An isoleucine stands at the start of a target helix, offering a binder a hydrophobic knob between a threonine and a glutamate. It belongs to an HTH luxR-type domain-containing protein from Nocardioidaceae, paired here with an 87-residue minibinder.

Target sequence, possibly one domain of the full protein: MVDSGRTPAAAGGWDPSADDVRILQLLSEGHTTDVIARRVGLSERTVRRRLRTIADEIGVDSTIEAVVYAVRARLI

Starting binder: SANDDPEQVFDKEFDLAAELIRVLKRAHRRGEDPLETSERFVLRLEREAREDRSRAKARFARAVRRLVRAARRGDPAFLEFLAEFLA

The two are predicted to dock like this:
């Protein structure tokens, strides 16, 4: 992931939905799942599922790495 | 492990991520070094993982260690995240 300079970092580029970007932004602000879910109009379960999918697409296996590397990629 | 309900493991990691971010925001307001703060968080979480035998805490601690190690080797990702969202 932390290659020395080219975007997109993954084959075909990661293209997150508007909801996914907003979920990551709210998590990066330290908000809880219930706050995130209310603000984006989704259930808490759906928010968690989207975070898992984002992590898989970025190629990391944790939520905190997904947030950090999404910022590096300038997606949020 | 992989045979645990993946949704339950991920839920616990989500709470830990939110907690780490809040801890780092407090440390930033106090002028404390974010990498040292992250290392203290990892040590605490590793103790807790041993005490309550939590795979989620152990796994999350390893992820934070990876971020800190990368940052100390010059990978800008973690520090850029911190500068954007904690300052």
């Amino acid at each position: 992931m932390v290659d020395s300079g080219r975007t997109p970092a993954a084959a075909g580029g990661w293209d997150p939905s508007a909801d996914d970007v907003r979920i990551l932004q709210l998590l990066s602000e330290g908000h809880t799942t219930d706050v995130i879910a209310r603000r984006v109009g989704l259930s808490e379960r759906t928010v968690r599922r989207r975070l898992r999918t984002i992590a898989d697409e970025i190629g990391v296996d944790s939520t905190i790495e997904a947030v950090v590397y999404a910022v590096r990629a300038r997606l949020i | 492990s992989a045979n645990d309900d993946p949704e339950q493991v991920f839920d616990k990691e989500f709470d830990l991520a939110a907690e780490l971010i809040r801890v780092l925001k407090r440390a930033h307001r106090r002028g404390e070094d974010p990498l040292e703060t992250s290392e203290r968080f990892v040590l605490r979480l590793e103790r807790e993982a041993r005490e309550d035998r939590s795979r989620a805490k152990a796994r999350f601690a390893r992820a934070v260690r990876r971020l800190v190690r990368a940052a100390r080797r010059g990978d800008p990702a973690f520090l850029e995240f911190l500068a954007e969202f904690l300052a």

That isoleucine is the target's Ile64, and binder helices 1, 3 and 4 cover the surface around it. All structures here are computed, and every verdict on binding is a prediction from the modelled interface, not a measurement. Each mutant is built on and compared with the template, the best design so far.

## E84K in helix 4

The binder's Glu84 only grazes target Val71 and Ile76. With E84K, the modelled interface improves greatly. The lysine hydrogen-bonds to the backbone of target Ile76, and binder Ala18 gains contact with target Thr32. Ile76 ends the target chain shown, so a positive side chain probably suits it better than a negative one. This mutant becomes the template.

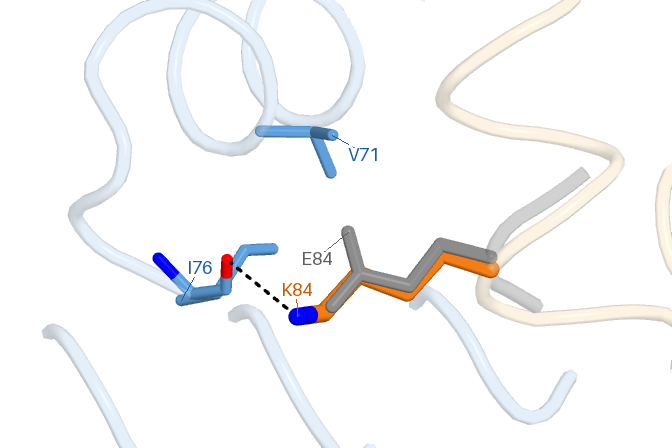
E84K beside target Val71 and Ile76, with the old side chain gray, the new one orange and target residues blue. Dashes in these pictures mark polar contacts in a single prediction; the description keeps to bonds found in a majority of the models.

## L20K in helix 1

L20K replaces a leucine that rests against target Ile64. The modelled interface improves, and the substitution is kept. Lys20 has no steady partner, but binder Phe10 picks up contacts with target Leu51, Ala55 and Thr63. Any benefit seems indirect, perhaps a shift in how helix 1 sits in this particular template.

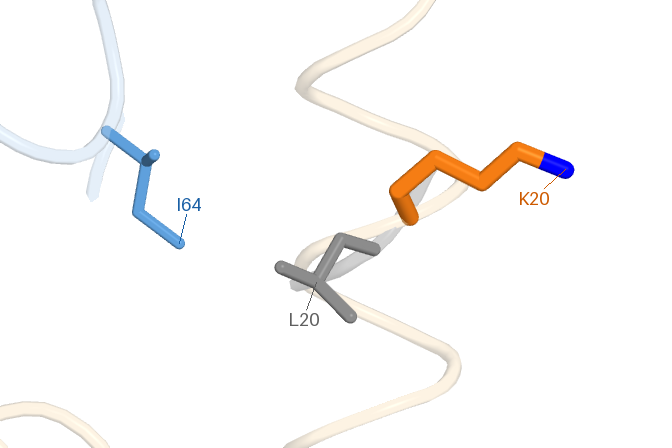
L20K with target Ile64.

## L67W in helix 3

Binder Leu67 nestles among target Ile64, Glu65 and Val68. After L67W, the modelled interface deteriorates sharply. No reliable arrangement of the complex emerges, plausibly because the indole is too bulky for a space that fits leucine. Leu67 stays.

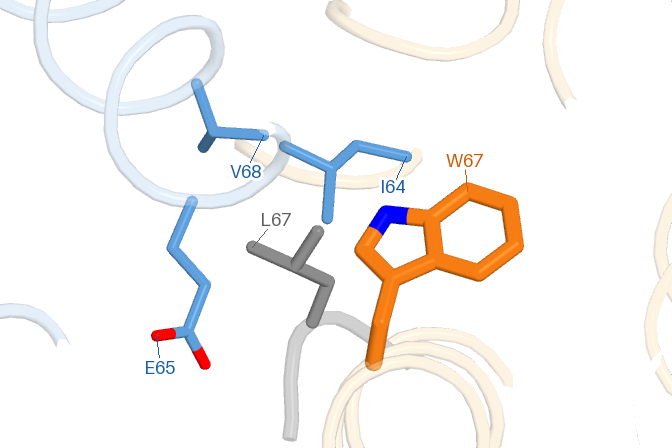
L67W with target Ile64, Glu65 and Val68.

## R66Y in helix 3

R66Y removes an arginine that forms salt bridges with target Asp61 and Glu65. The result is a large deterioration of the modelled interface, and the binder can no longer be placed with confidence. A neutral aromatic ring is probably a poor match for this acidic patch, and the template keeps its arginine.

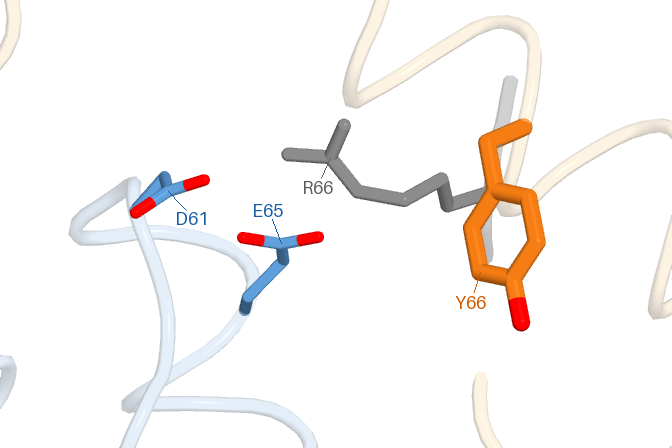
R66Y with target Asp61 and Glu65.

## L86Q in helix 4

Leu86 of the binder has no lasting contact with the target. L86Q leaves the modelled interface essentially unchanged and is not adopted. Glutamine finds no partner either, which suggests that the position lies outside the binding surface.

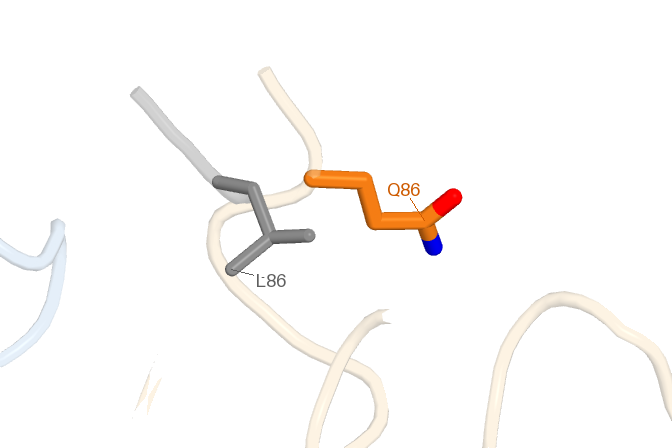
L86Q, with the old binder laid onto the new pose and no target residue near enough to draw.

## R22F/F81E in helices 1 and 4

R22F/F81E alters two contacts: binder Arg22 hydrogen-bonds to the backbone of target Gly30, while binder Phe81 lies against target Ser28, Ile64, Val67, Val68 and Val71. The modelled interface deteriorates severely, leaving no trustworthy pose, and both substitutions are dropped. Burying a carboxylate in a hydrophobic patch is a likely cost, as is losing the hydrogen bond, but the two effects cannot be separated.

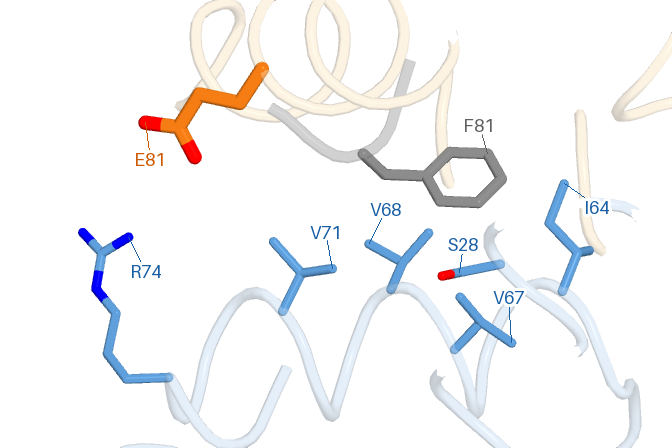
F81E, with the mutant laid onto the earlier design's pose, among target Ser28, Ile64, Val67, Val68 and Val71.

## F60L in helix 3

F60L shrinks a side chain that leans on target Ile64. The modelled interface holds steady. Leucine reaches the same isoleucine, so hydrophobic contact appears to be enough here without a ring. With nothing gained, the template retains Phe60.

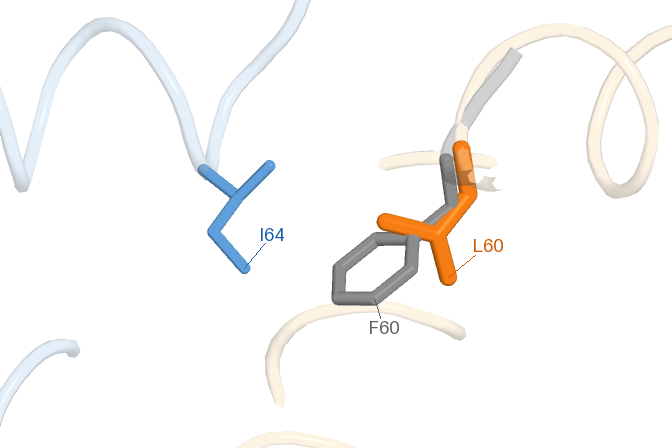
F60L next to target Ile64.

## E7Y in helix 1

Binder Glu7 lies along target Arg52 and forms a salt bridge with it. E7Y makes little difference to the modelled interface and is set aside. Tyrosine still rests on the arginine, and that packing may offset the lost charge pair.

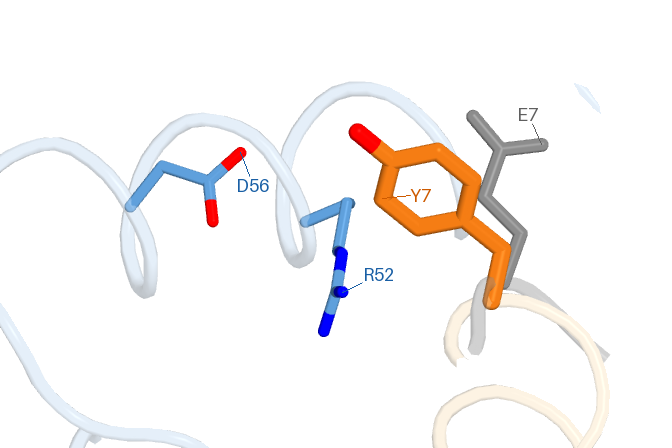
E7Y near target Arg52 and Asp56.

## R59A in helix 3

R59A cuts back an arginine that donates a hydrogen bond to the backbone of target Asp61. The modelled interface is about as good as before, although alanine makes no steady contact. The bond may be worth little because water can satisfy the same groups. The template is unchanged.

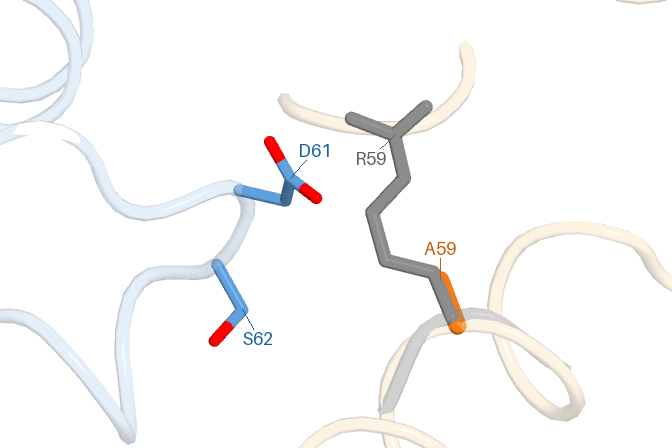
R59A near target Asp61 and Ser62.

## E13H/A87Y in helix 1 and the tail

Binder Glu13 touches target Ser62 and hydrogen-bonds to both the backbone and side chain of target Thr63, whereas binder Ala87 has no regular partner. With E13H/A87Y, the modelled interface deteriorates. His13 only brushes Thr63, and Tyr87 gains no stable contact. The lost hydrogen bonds are a plausible cause, though neither substitution is tested alone. Neither is carried forward.

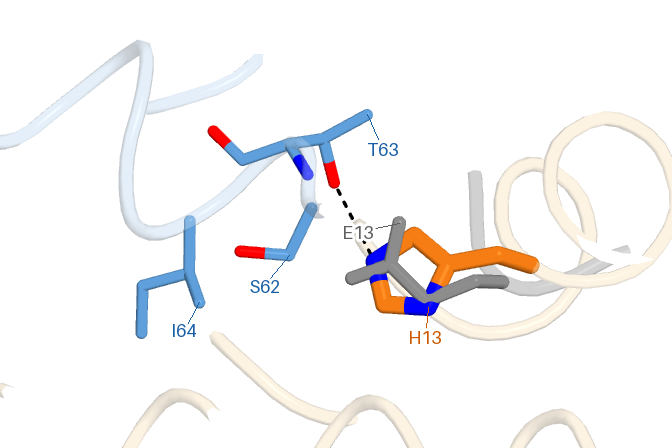
E13H with target Ser62, Thr63 and Ile64.

## F14T/F85V in helices 1 and 4

F14T/F85V replaces two binder phenylalanines. Phe14 contacts target Leu27, Thr33, Ile36, Val47, Arg48, Leu51 and Thr63, while Phe85 just skims target Ser28 and Glu29. The modelled interface improves, making this mutant the template.

Thr14 hydrogen-bonds to target Thr63, which loses its bonds to binder Glu13, and Val85 hardly reaches target Ser28. Elsewhere, binder Lys25 meets target Glu29, binder Glu80 pairs with target Arg72, and binder Lys84 bonds to target Gln25. Smaller side chains may let the binder settle into these contacts, but the credit belongs to the pair. A residue with many neighbors can evidently still be replaceable.

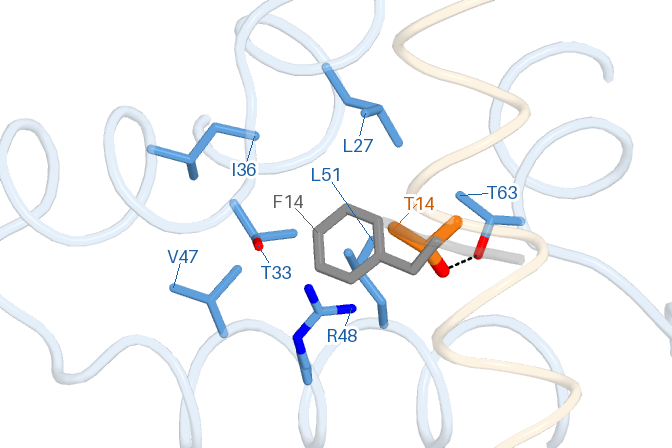
F14T among target Leu27, Thr33, Ile36, Val47, Arg48, Leu51 and Thr63.

## K20L in helix 1

Binder Lys20 now makes glancing contact with target Ile64, and K20L restores the starting leucine. No real change in the modelled interface follows, so lysine stays. The leucine does not regain its former hold on Ile64. Since lysine was favored earlier, the value of this position apparently depends on the rest of the binder.

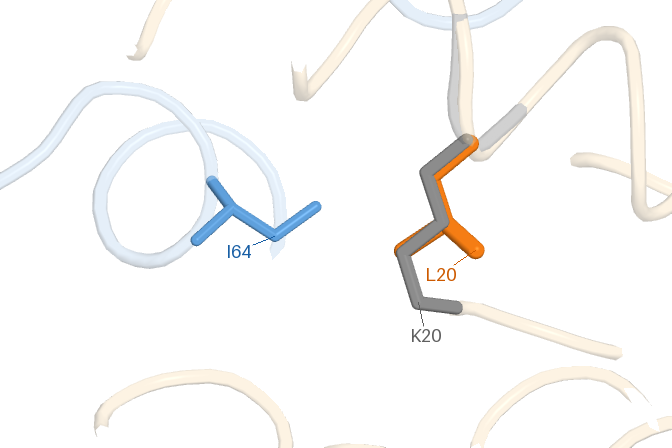
K20L with target Ile64.

## F10L in helix 1

The ring of binder Phe10 sits among target Leu51, Arg52, Ala55, Ser62 and Thr63. Under F10L, the modelled interface deteriorates greatly. Leucine keeps only Arg52 and Thr63 as neighbors, and binder Glu7 loses its salt bridge to target Arg52. The ring probably fills this hollow and steadies helix 1 in a way leucine cannot. Phe10 is retained.

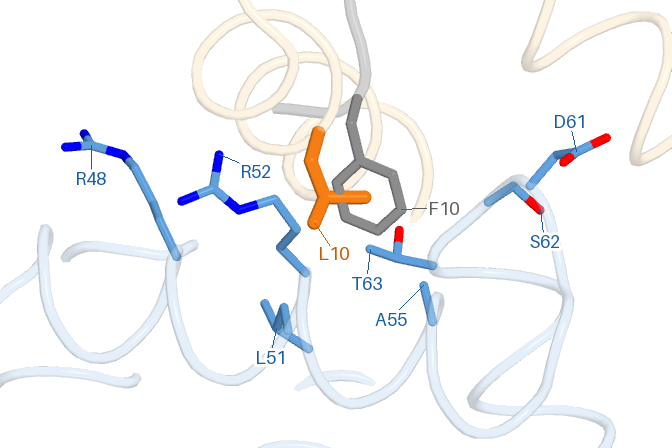
F10L with target Arg48, Leu51, Arg52, Ala55, Asp61, Ser62 and Thr63.

## I21Y in helix 1

I21Y enlarges a side chain that fits against target Ser28 and Gly30. A steep deterioration of the modelled interface rules the mutant out. Tyrosine adds contacts with target Leu27 and Ile64, while target Arg72 switches its salt bridge from binder Glu80 to binder Asp75. The contacts alone do not explain the loss, though the larger ring may wedge the binder out of position.

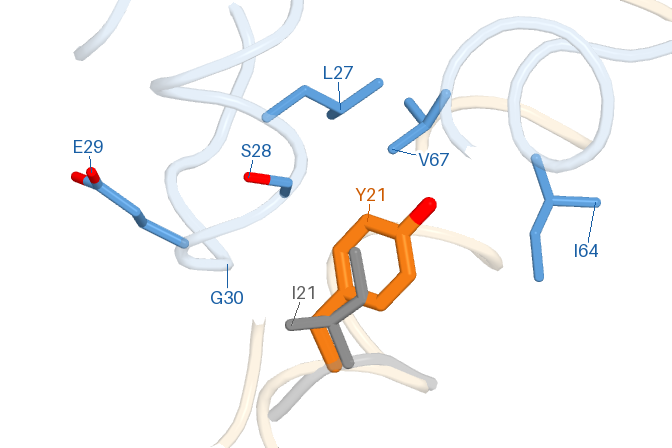
I21Y with target Leu27, Ser28, Glu29, Gly30, Ile64 and Val67.

## R66K in helix 3

In this template, binder Arg66 forms a salt bridge with target Glu65. The modelled interface stays level with R66K, and arginine remains. Lysine preserves the bridge. Set beside the tyrosine mutant, this suggests that positive charge on a flexible side chain matters more than arginine's particular shape.

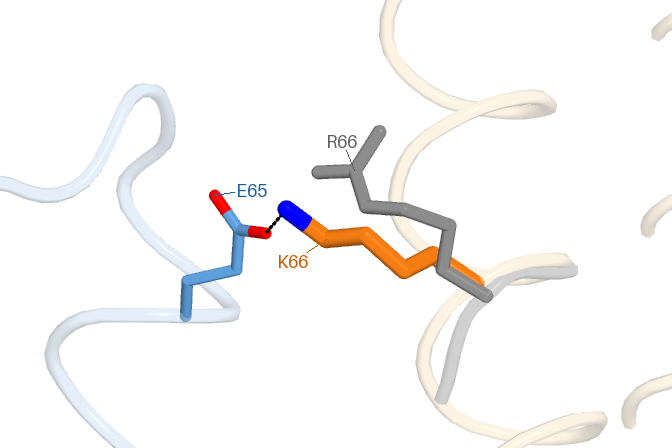
R66K with target Glu65.

## A77T in helix 4

Binder Ala77 is in marginal contact with target Val68. With A77T, the modelled interface neither improves nor deteriorates appreciably. Threonine hydrogen-bonds to target Arg72, but binder Leu67 loses touch with target Ile64, so gain and loss may cancel. The substitution is not kept.

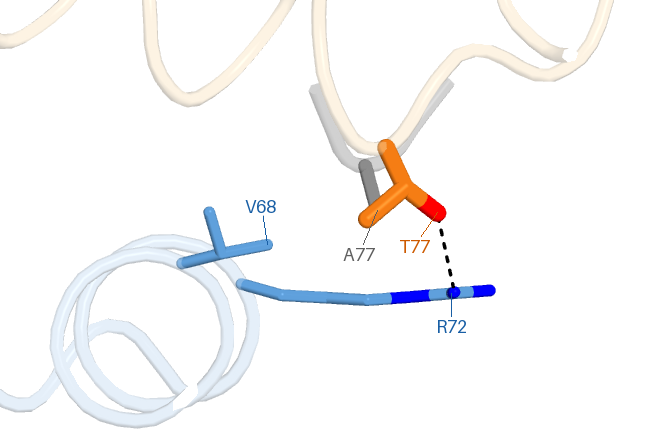
A77T near target Val68 and Arg72.

## The final design and what the target favors

The best design overall is F14T/L20K/E84K/F85V. Its modelled interface is far better than that of the start and is predicted with confidence.

Final binder: SANDDPEQVFDKETDLAAEKIRVLKRAHRRGEDPLETSERFVLRLEREAREDRSRAKARFARAVRRLVRAARRGDPAFLEFLAKVLA

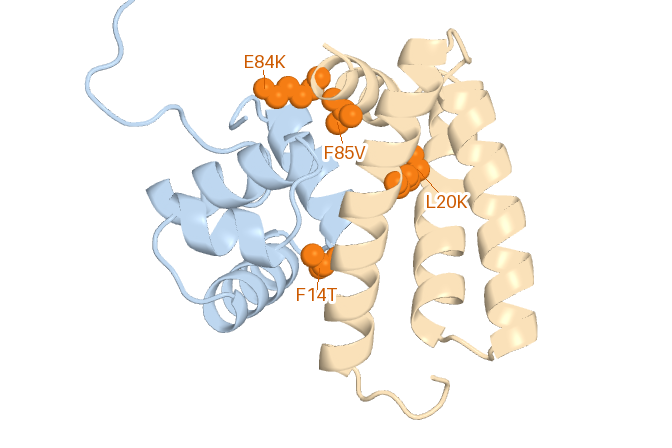
The whole final complex, with the target pale blue, the binder pale orange and side chains that differ from the start as orange spheres.

The predictions favor hydrophobic side chains of closely matched size. Binder Phe10 fills the hollow by target Leu51 and Ala55, binder Ile21 fits against target Ser28 and Gly30, and binder Leu67 covers target Ile64 and Val68. Binder Phe81 shares that last patch, though it is varied only together with Arg22. At binder position 60, phenylalanine and leucine serve about equally.

Around this core, the predictions favor arginine or lysine at binder position 66, facing target Glu65, and lysine at 84, near target Gln25 and Ile76. They also appear to favor a hydrogen-bonding partner for target Thr63, supplied by binder Glu13 or, in the mutant that also carries Val85, by Thr14. Binder positions 7, 59, 77 and 86 tolerate the substitutions tried. The changes to avoid, on these predictions, are shrinking Phe10, placing large aromatics at 21 or 67, giving up the positive charge at 66 and, probably, putting an acid at 81.